# Designing a minibinder against a Flavobacteriales four helix bundle protein

The target was a four helix bundle protein from Flavobacteriales.

Target sequence: MLLQIVFQKNEEFGLKSQIKRCTVSVASNIAEGSSRSSNNDFNRFLEISLGSLYELQTQIIISGNRNYLEISKTEKIENKIIELQRMISGFQKNLIL

Starting binder sequence: MTNKEFIAAGRAKFREQGEMFSDDDDDDEEFEEWMKAADKLFDAGAEKPDDDPGSKRDQAGIPPLIVIFVVLYLILKDVFSD

Structure prediction before any mutation:
Amino acid sequence: MLLQIVFQKNEEFGLKSQIKRCTVSVASNIAEGSSRSSNNDFNRFLEISLGSLYELQTQIIISGNRNYLEISKTEKIENKIIELQRMISGFQKNLIL
Amino acid sequence: MTNKEFIAAGRAKFREQGEMFSDDDDDDEEFEEWMKAADKLFDAGAEKPDDDPGSKRDQAGIPPLIVIFVVLYLILKDVFSD
């Protein structure tokens, strides 16, 4: 029983650490791309950010399924992630045109 | 300051905060520093009337990039606020 509680706390910390790193990756790649003079280069970094958003979405779903996040929070966060995915994709289309 | 120079300064600041973020998990103050850097990009973009009208990235009012940073912050607060 005590060992199961410690194991679940370690897994929860690991998932939340991965969530933080994915979120930083999204922001860092946007910032890096924004410094590039070429719109094609900027777009490549936006694609990396978008990939990190899909990974983040998976980690949020897992956290909800494992009850590390409340289901209402999980749904709210996933809706925000989907909106970010749409915003990045829409920005990419305007950037390339 | 041109739009590219403004964005480059924001990028450098944001990258610096991202590197600090990778080491320690036990301090909400690193989140606040990260969000303060993003807020500075908001403030610089919102306050400066751009006398260089050639930049499309600069003329949308609140740029979509800043909105993305705010939403990312809100996601982190939701995950770590219990």

All structures and binding effects described here were inferred by computation rather than measured.

## F21W/F31L/I75T

With F21W/F31L/I75T in place, predicted binding fell. Binder I75 had rested against target I77 and K80, while binder F21 only grazed target K20 and F31 had no lasting contact. The mutant could not be placed reliably on the target. Smaller, polar threonine may have covered I77 poorly, although the other swaps could have disturbed the binder's fold.

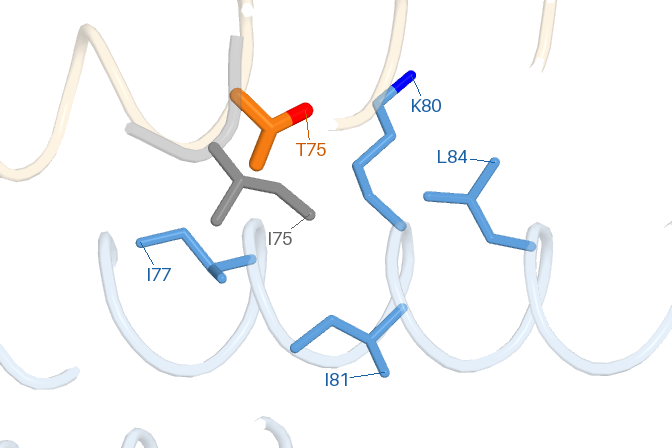
I75T near target I77, K80, I81 and L84, with the old side chain gray, the new one orange and target residues blue. These views use one predicted model apiece and draw its polar contacts as dashes; the text counts only contacts that most of the models share.

## R11M/R57A/L72S

R11M/R57A/L72S yielded a looser predicted binder, with no dependable binding geometry. Binder R57, in a loop, had hydrogen bonded to target N39 and the S34 backbone and leaned on F42. L72, in the binder's third helix, had nestled among target T23, V26, A27 and L84. Alanine lacks arginine's reach and serine lacks leucine's hydrophobic bulk, so either loss could have mattered. R11 had no regular target partner.

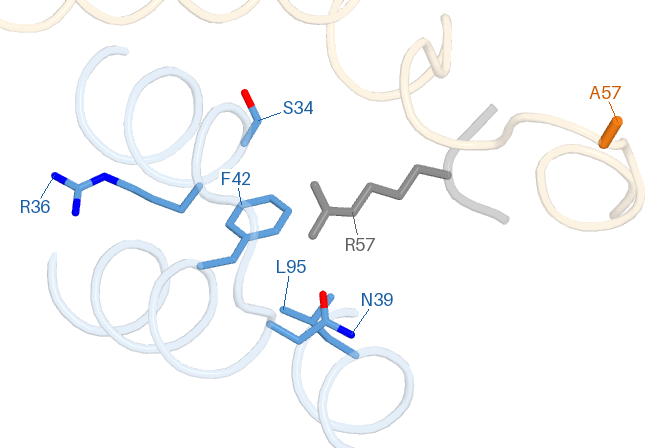
R57A, laid onto the earlier design's pose, with target S34, R36, N39, F42 and L95.

## K4L/R15M/F69W/L72M

As a result of K4L/R15M/F69W/L72M, computed affinity decreased, and the binder's placement became uncertain. Binder K4 and R15 had made no persistent target contact, but F69 had covered target A27 and I30, next to the patch held by L72. Both replacements there were hydrophobic, so this surface may have required a particular shape as well as nonpolar chemistry.

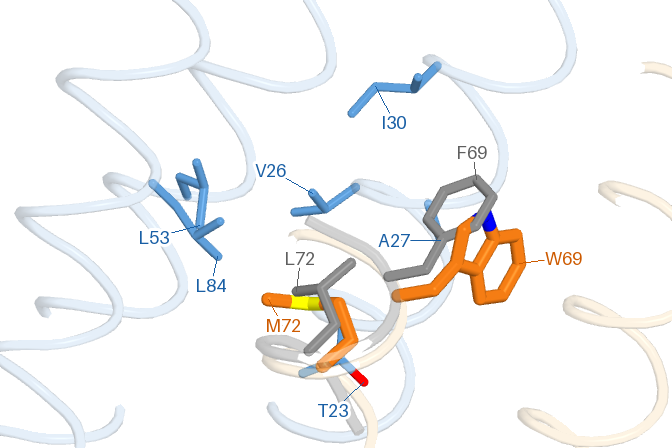
L72M and F69W with target T23, V26, A27, I30, L53 and L84.

## L65Y/I75V/D78T/F80E

Given L65Y/I75V/D78T/F80E, the mutant was expected to fall short of the best design so far, still the starting sequence. All four swaps lay in the third helix. Binder L65 had met target I30 and F91, I75 had met I77 and K80, and F80 had lain along K16 and K20. Binder D78 had formed salt bridges with target K76 and K80, which threonine cannot make. No trustworthy complex emerged, and the loss could not be traced to one swap.

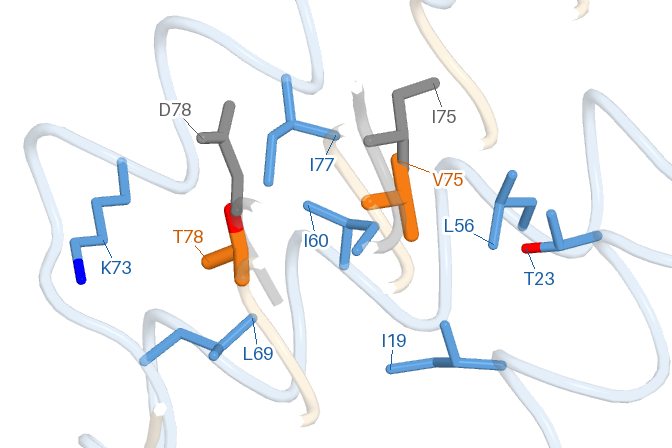
D78T and I75V with target I19, T23, L56, I60, L69, K73 and I77.

## D25L/W34F

Next to the starting design, the D25L/W34F mutant was predicted to bind better. In the binder's second helix, F34 sat against target A27 just as tryptophan had. Loop position 25 had no stable contact before or after, and binder R57 lost its hydrogen bond to the target S34 backbone. These contacts did not explain the gain. Both swaps were carried forward.

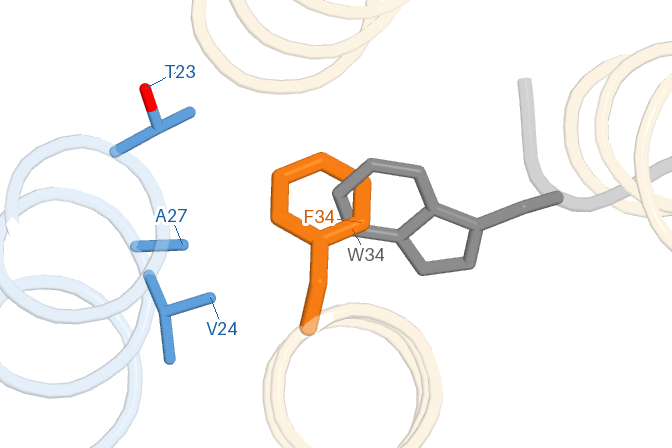
W34F, with the old binder laid onto the new pose, near target T23, V24 and A27.

## K48R/V71I/D78E

With K48R/V71I/D78E in place, modelled binding stayed about level. Binder I71 touched target K80 and L84, as valine had. E78 kept the contact with target I77 and the backbone hydrogen bond to K73, also leaned on K73, and formed its salt bridge with K76 instead of K80. Binder position 48 lost a faint contact with target S34. These conservative swaps seemed mostly to exchange equivalent interactions, and they were not adopted here.

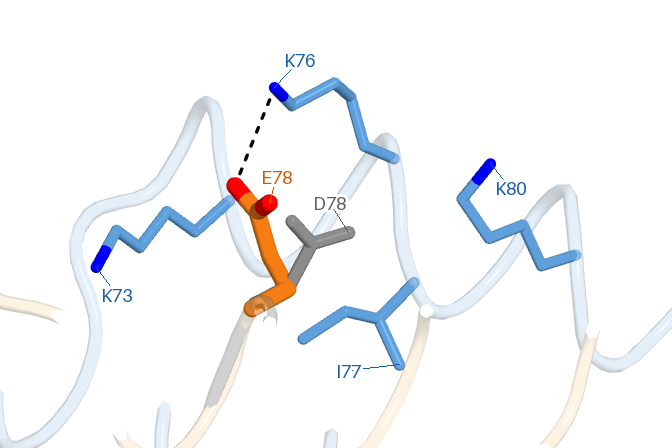
D78E with target K73, K76, I77 and K80.

## L65M/I68Y/F69Y

L65M/I68Y/F69Y yielded a far looser binder in the prediction, and its position on the target was unresolved. Binder L65, I68 and F69 had together covered target A27, I30, L84, M87 and F91. Tyrosine brings a hydroxyl that is costly to bury without a partner, and at position 68 it also adds considerable bulk. Either feature could have spoiled the fit to this nonpolar surface, as could methionine's different shape.

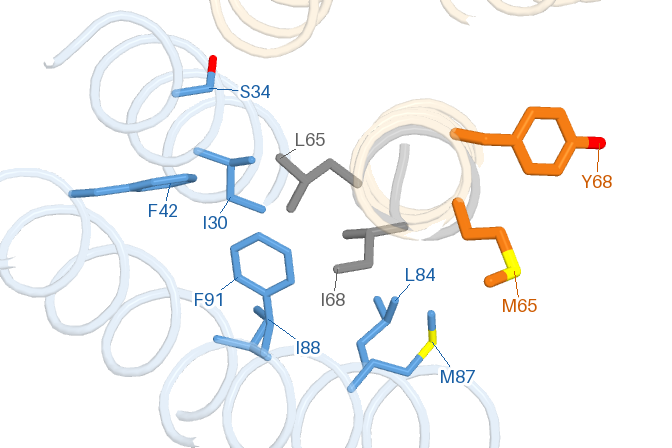
I68Y and L65M, laid onto the earlier design's pose, with target I30, S34, F42, L84, M87, I88 and F91.

## A60R/F80L/S81G

After A60R/F80L/S81G, predicted affinity roughly held. Binder L80 retained phenylalanine's contact with target K20 but not with K16, and G81 lost the backbone hydrogen bond that serine had made to target K73. Binder position 60 merely brushed target F91 as either alanine or arginine. The binder's tail apparently tolerated some trimming, but the swaps were not kept.

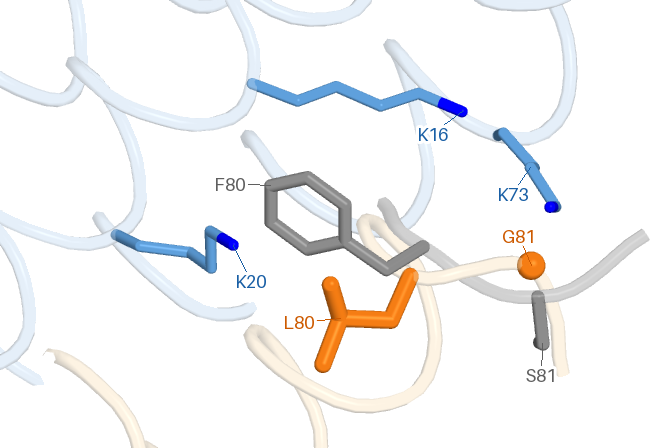
F80L and S81G with target K16, K20 and K73.

## P64L/L72Y

Given P64L/L72Y, the mutant was expected to fall far short of the best design so far. Binder P64 had only skimmed target M87, whereas L72 had been enclosed by target T23, V26, A27 and L84. No credible docked arrangement remained. Serine, methionine and tyrosine at position 72 had each appeared in a losing mutant, suggesting a site fitted to leucine, although none was tested alone.

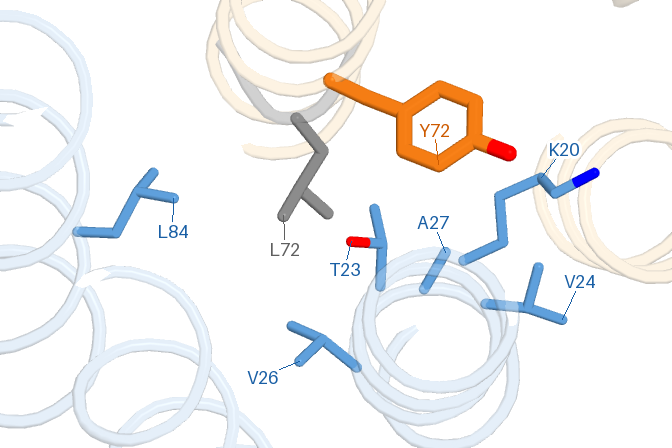
L72Y, laid onto the earlier design's pose, with target K20, T23, V24, V26, A27 and L84.

## D28Y/K40V/L76Y

Next to the best design so far, D28Y/K40V/L76Y was predicted to bind far worse, and it could not be positioned with confidence. Binder D28 had formed a salt bridge with target K20, binder K40 had lain over target A31, and binder L76 had touched target K20 and T23. Removing the charge that paired with K20 was one plausible cause, but the effects of the shorter V40 and aromatic Y76 could not be separated from it.

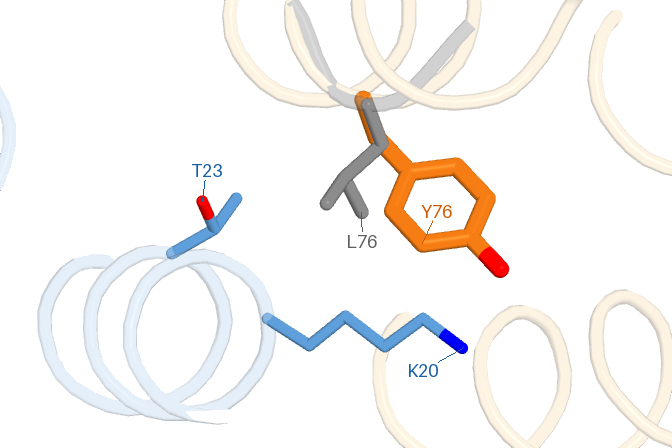
L76Y with target K20 and T23.

## K40N/L65R

With K40N/L65R in place, computed binding fell sharply, leaving no reliable model of the complex. Binder L65 had sat against target I30 and F91, hydrophobic side chains that offer nothing to balance arginine's charge. Asparagine also removed much of the carbon chain with which binder K40 could cover target A31. Either change may have contributed.

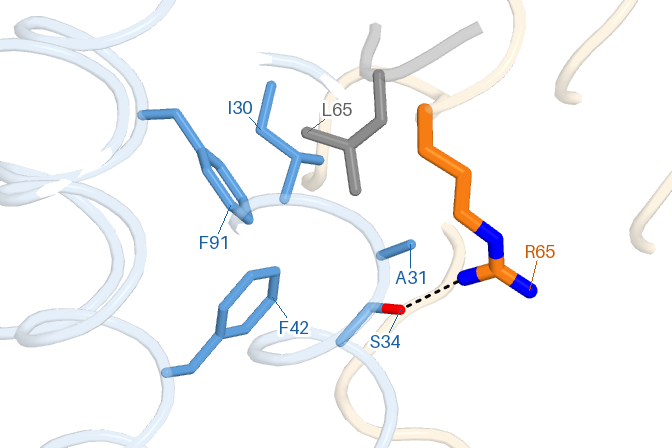
L65R with target I30, A31, S34, F42 and F91.

## L41F/P64T/V71I/D78E

L41F/P64T/V71I/D78E yielded a tighter predicted binder. Binder L41 had hardly reached target A31 and S34, but F41 settled against both. Nearby, binder A37 and A44 gained contacts with target S28 and S35, respectively, and binder K48 hydrogen bonded to the S34 backbone. Binder I71 added target E83 to its partners, while T64, like proline, only brushed M87.

There were losses too. Binder E78 rested on target K73 and I77 without the earlier salt bridge or hydrogen bond, L65 left target I30, and F80 left target K16. Since V71I and D78E had appeared in a level mutant, closer packing around F41 was an attractive but unproven explanation. All four swaps were carried forward.

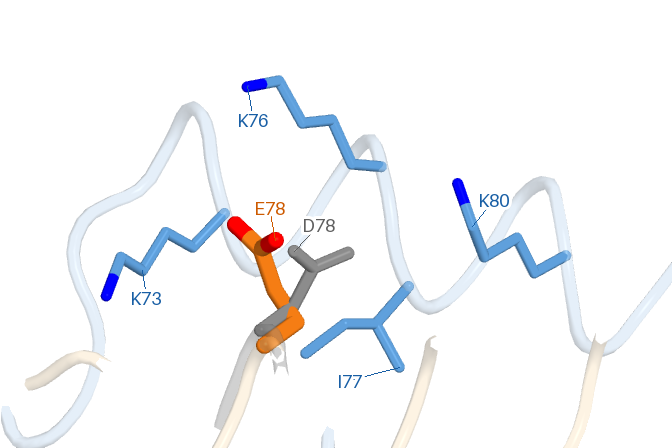
D78E with target K73, K76, I77 and K80.

## F41Y/G61L/D82N

As a result of F41Y/G61L/D82N, modelled affinity decreased. Binder Y41 kept the contacts with target A31 and S34, and L61 pressed on target F91, which glycine had scarcely reached. The binder's terminal D82 had formed salt bridges with target K16 and K73, whereas N82 only grazed K73, and binder E78 no longer leaned on that lysine. The contacts did not settle whether lost charge, the added hydroxyl or extra bulk was responsible.

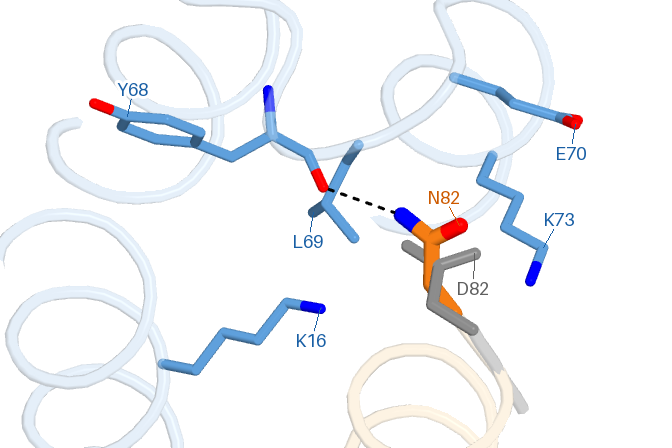
D82N with target K16, Y68, L69, E70 and K73.

## F34W/T64E/L65R

Given F34W/T64E/L65R, the mutant was expected to bind far less well than the best design so far, and no convincing complex formed in the model. F34W restored the binder's original residue opposite target A27. The other swaps introduced charges where binder T64 had skimmed target M87 and L65 had touched F91. L65R had now featured in two large losses, strengthening the inference that this patch disfavored charge.

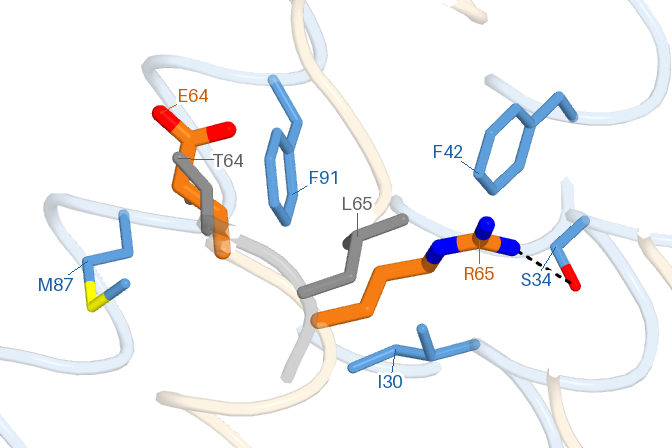
L65R and T64E with target I30, S34, F42, M87 and F91.

## K48R/Y73L/D82S

Next to the best design so far, K48R/Y73L/D82S was predicted to bind better. Binder R48 preserved the hydrogen bond to the target S34 backbone, and binder position 73 had no consistent contact as either residue. S82 gave up the salt bridges to target K16 and K73. Binder E78 regained its backbone hydrogen bond to K73 but stopped leaning on it, binder S81 lost a hydrogen bond to K73, and binder R57 left target L95.

The contacts offered no clear reason for the gain. They did indicate that the terminal salt bridges were dispensable, so their loss alone was an unlikely explanation for the D82N mutant's decline. All three swaps were kept.

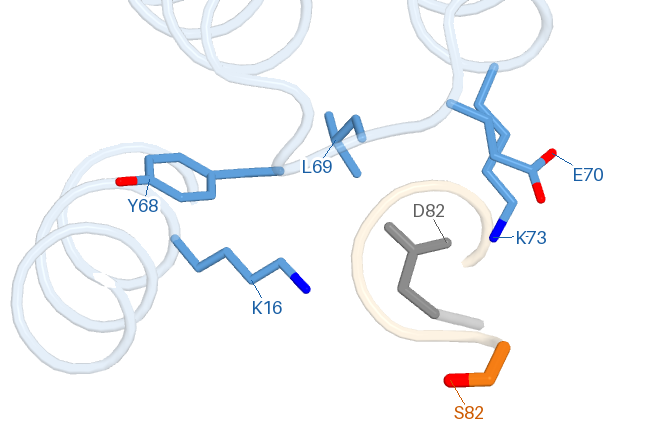
D82S with target K16, Y68, L69, E70 and K73.

## A37W/F41I/I75Q

With A37W/F41I/I75Q in place, predicted binding fell steeply, and the binder had no well-defined position. Binder A37 had sat close to target A27 and S28, probably leaving little room for tryptophan. F41I removed the ring that covered target A31 and S34, and I75Q put a polar amide opposite target I77 and K80. Like threonine and valine at position 75, glutamine accompanied a loss, though always alongside other swaps.

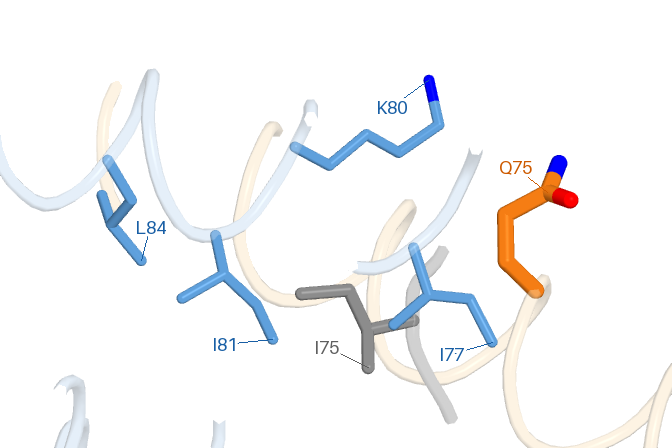
I75Q with target I77, K80, I81 and L84.

## P63S/L74Q/L76W

P63S/L74Q/L76W yielded a tighter binder in the model. Binder L74 had lacked a regular partner, but Q74 lay against target K80 and hydrogen bonded to it. Binder W76 kept leucine's contacts with target K20 and T23 and added a hydrogen bond to T23. Both new side chains combine packing surface with a polar group, which probably suited these partly polar sites.

Binder position 63 still had no sustained contact. Elsewhere, binder R57 recovered its hydrogen bond to the target S34 backbone, I71 engaged target E83, and F80 reached target I19. No swap was isolated, and all three were kept.

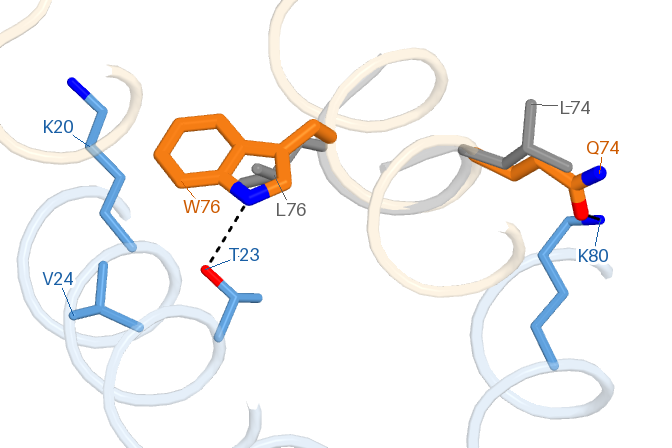
L76W and L74Q with target K20, T23, V24 and K80.

## The final design

The best design overall combined D25L/W34F, L41F/P64T/V71I/D78E, K48R/Y73L/D82S and P63S/L74Q/L76W. It was predicted to bind far better than the starting design, with a confidently modelled interface.

Final binder sequence: MTNKEFIAAGRAKFREQGEMFSDDLDDDEEFEEFMKAADKFFDAGAERPDDDPGSKRDQAGISTLIVIFVILLQIWKEVFSS

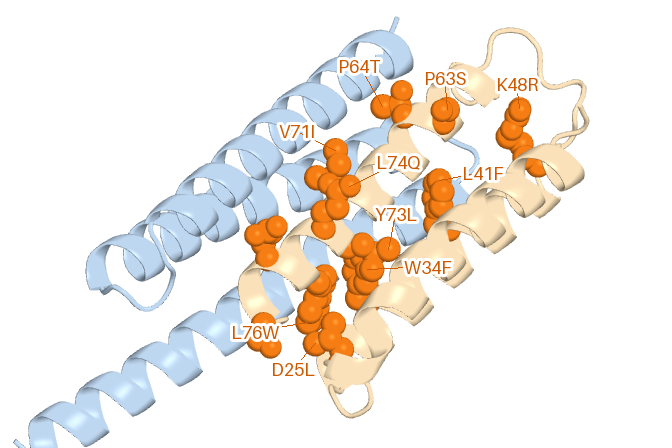
The whole final complex, with the target pale blue, the binder pale orange and side chains that differ from the start as orange spheres.

## What the predictions favored

Because every mutant carried several swaps, preferences at single positions remained inferences. Above all, the predictions favored a well-fitted hydrophobic face on the binder's third helix. L65 met target F42 and F91, V67 and I68 met M87, F69 met A27 and I30, I71 and L72 met L84, and I75 met I77. Every mutant that changed binder position 65, 68, 69, 72 or 75 fared worse, even when the replacement was nonpolar.

On the binder's second helix, the models favored phenylalanine at 34 over target A27, a small residue at 37 beside A27 and S28, and phenylalanine at 41 over I30, A31 and S34. Binder K40 covered target A31 and paired with E32.

Around the edges, they favored side chains that could both pack and make polar interactions: binder R57 at target S34, N39 and F42, Q74 at K80, W76 at T23, and D28 at K20. Salt bridges from binder positions 78 and 82 appeared optional. The changes to avoid were charges or hydroxyls on the hydrophobic face, bulk at position 37, and shortening R57 or K40.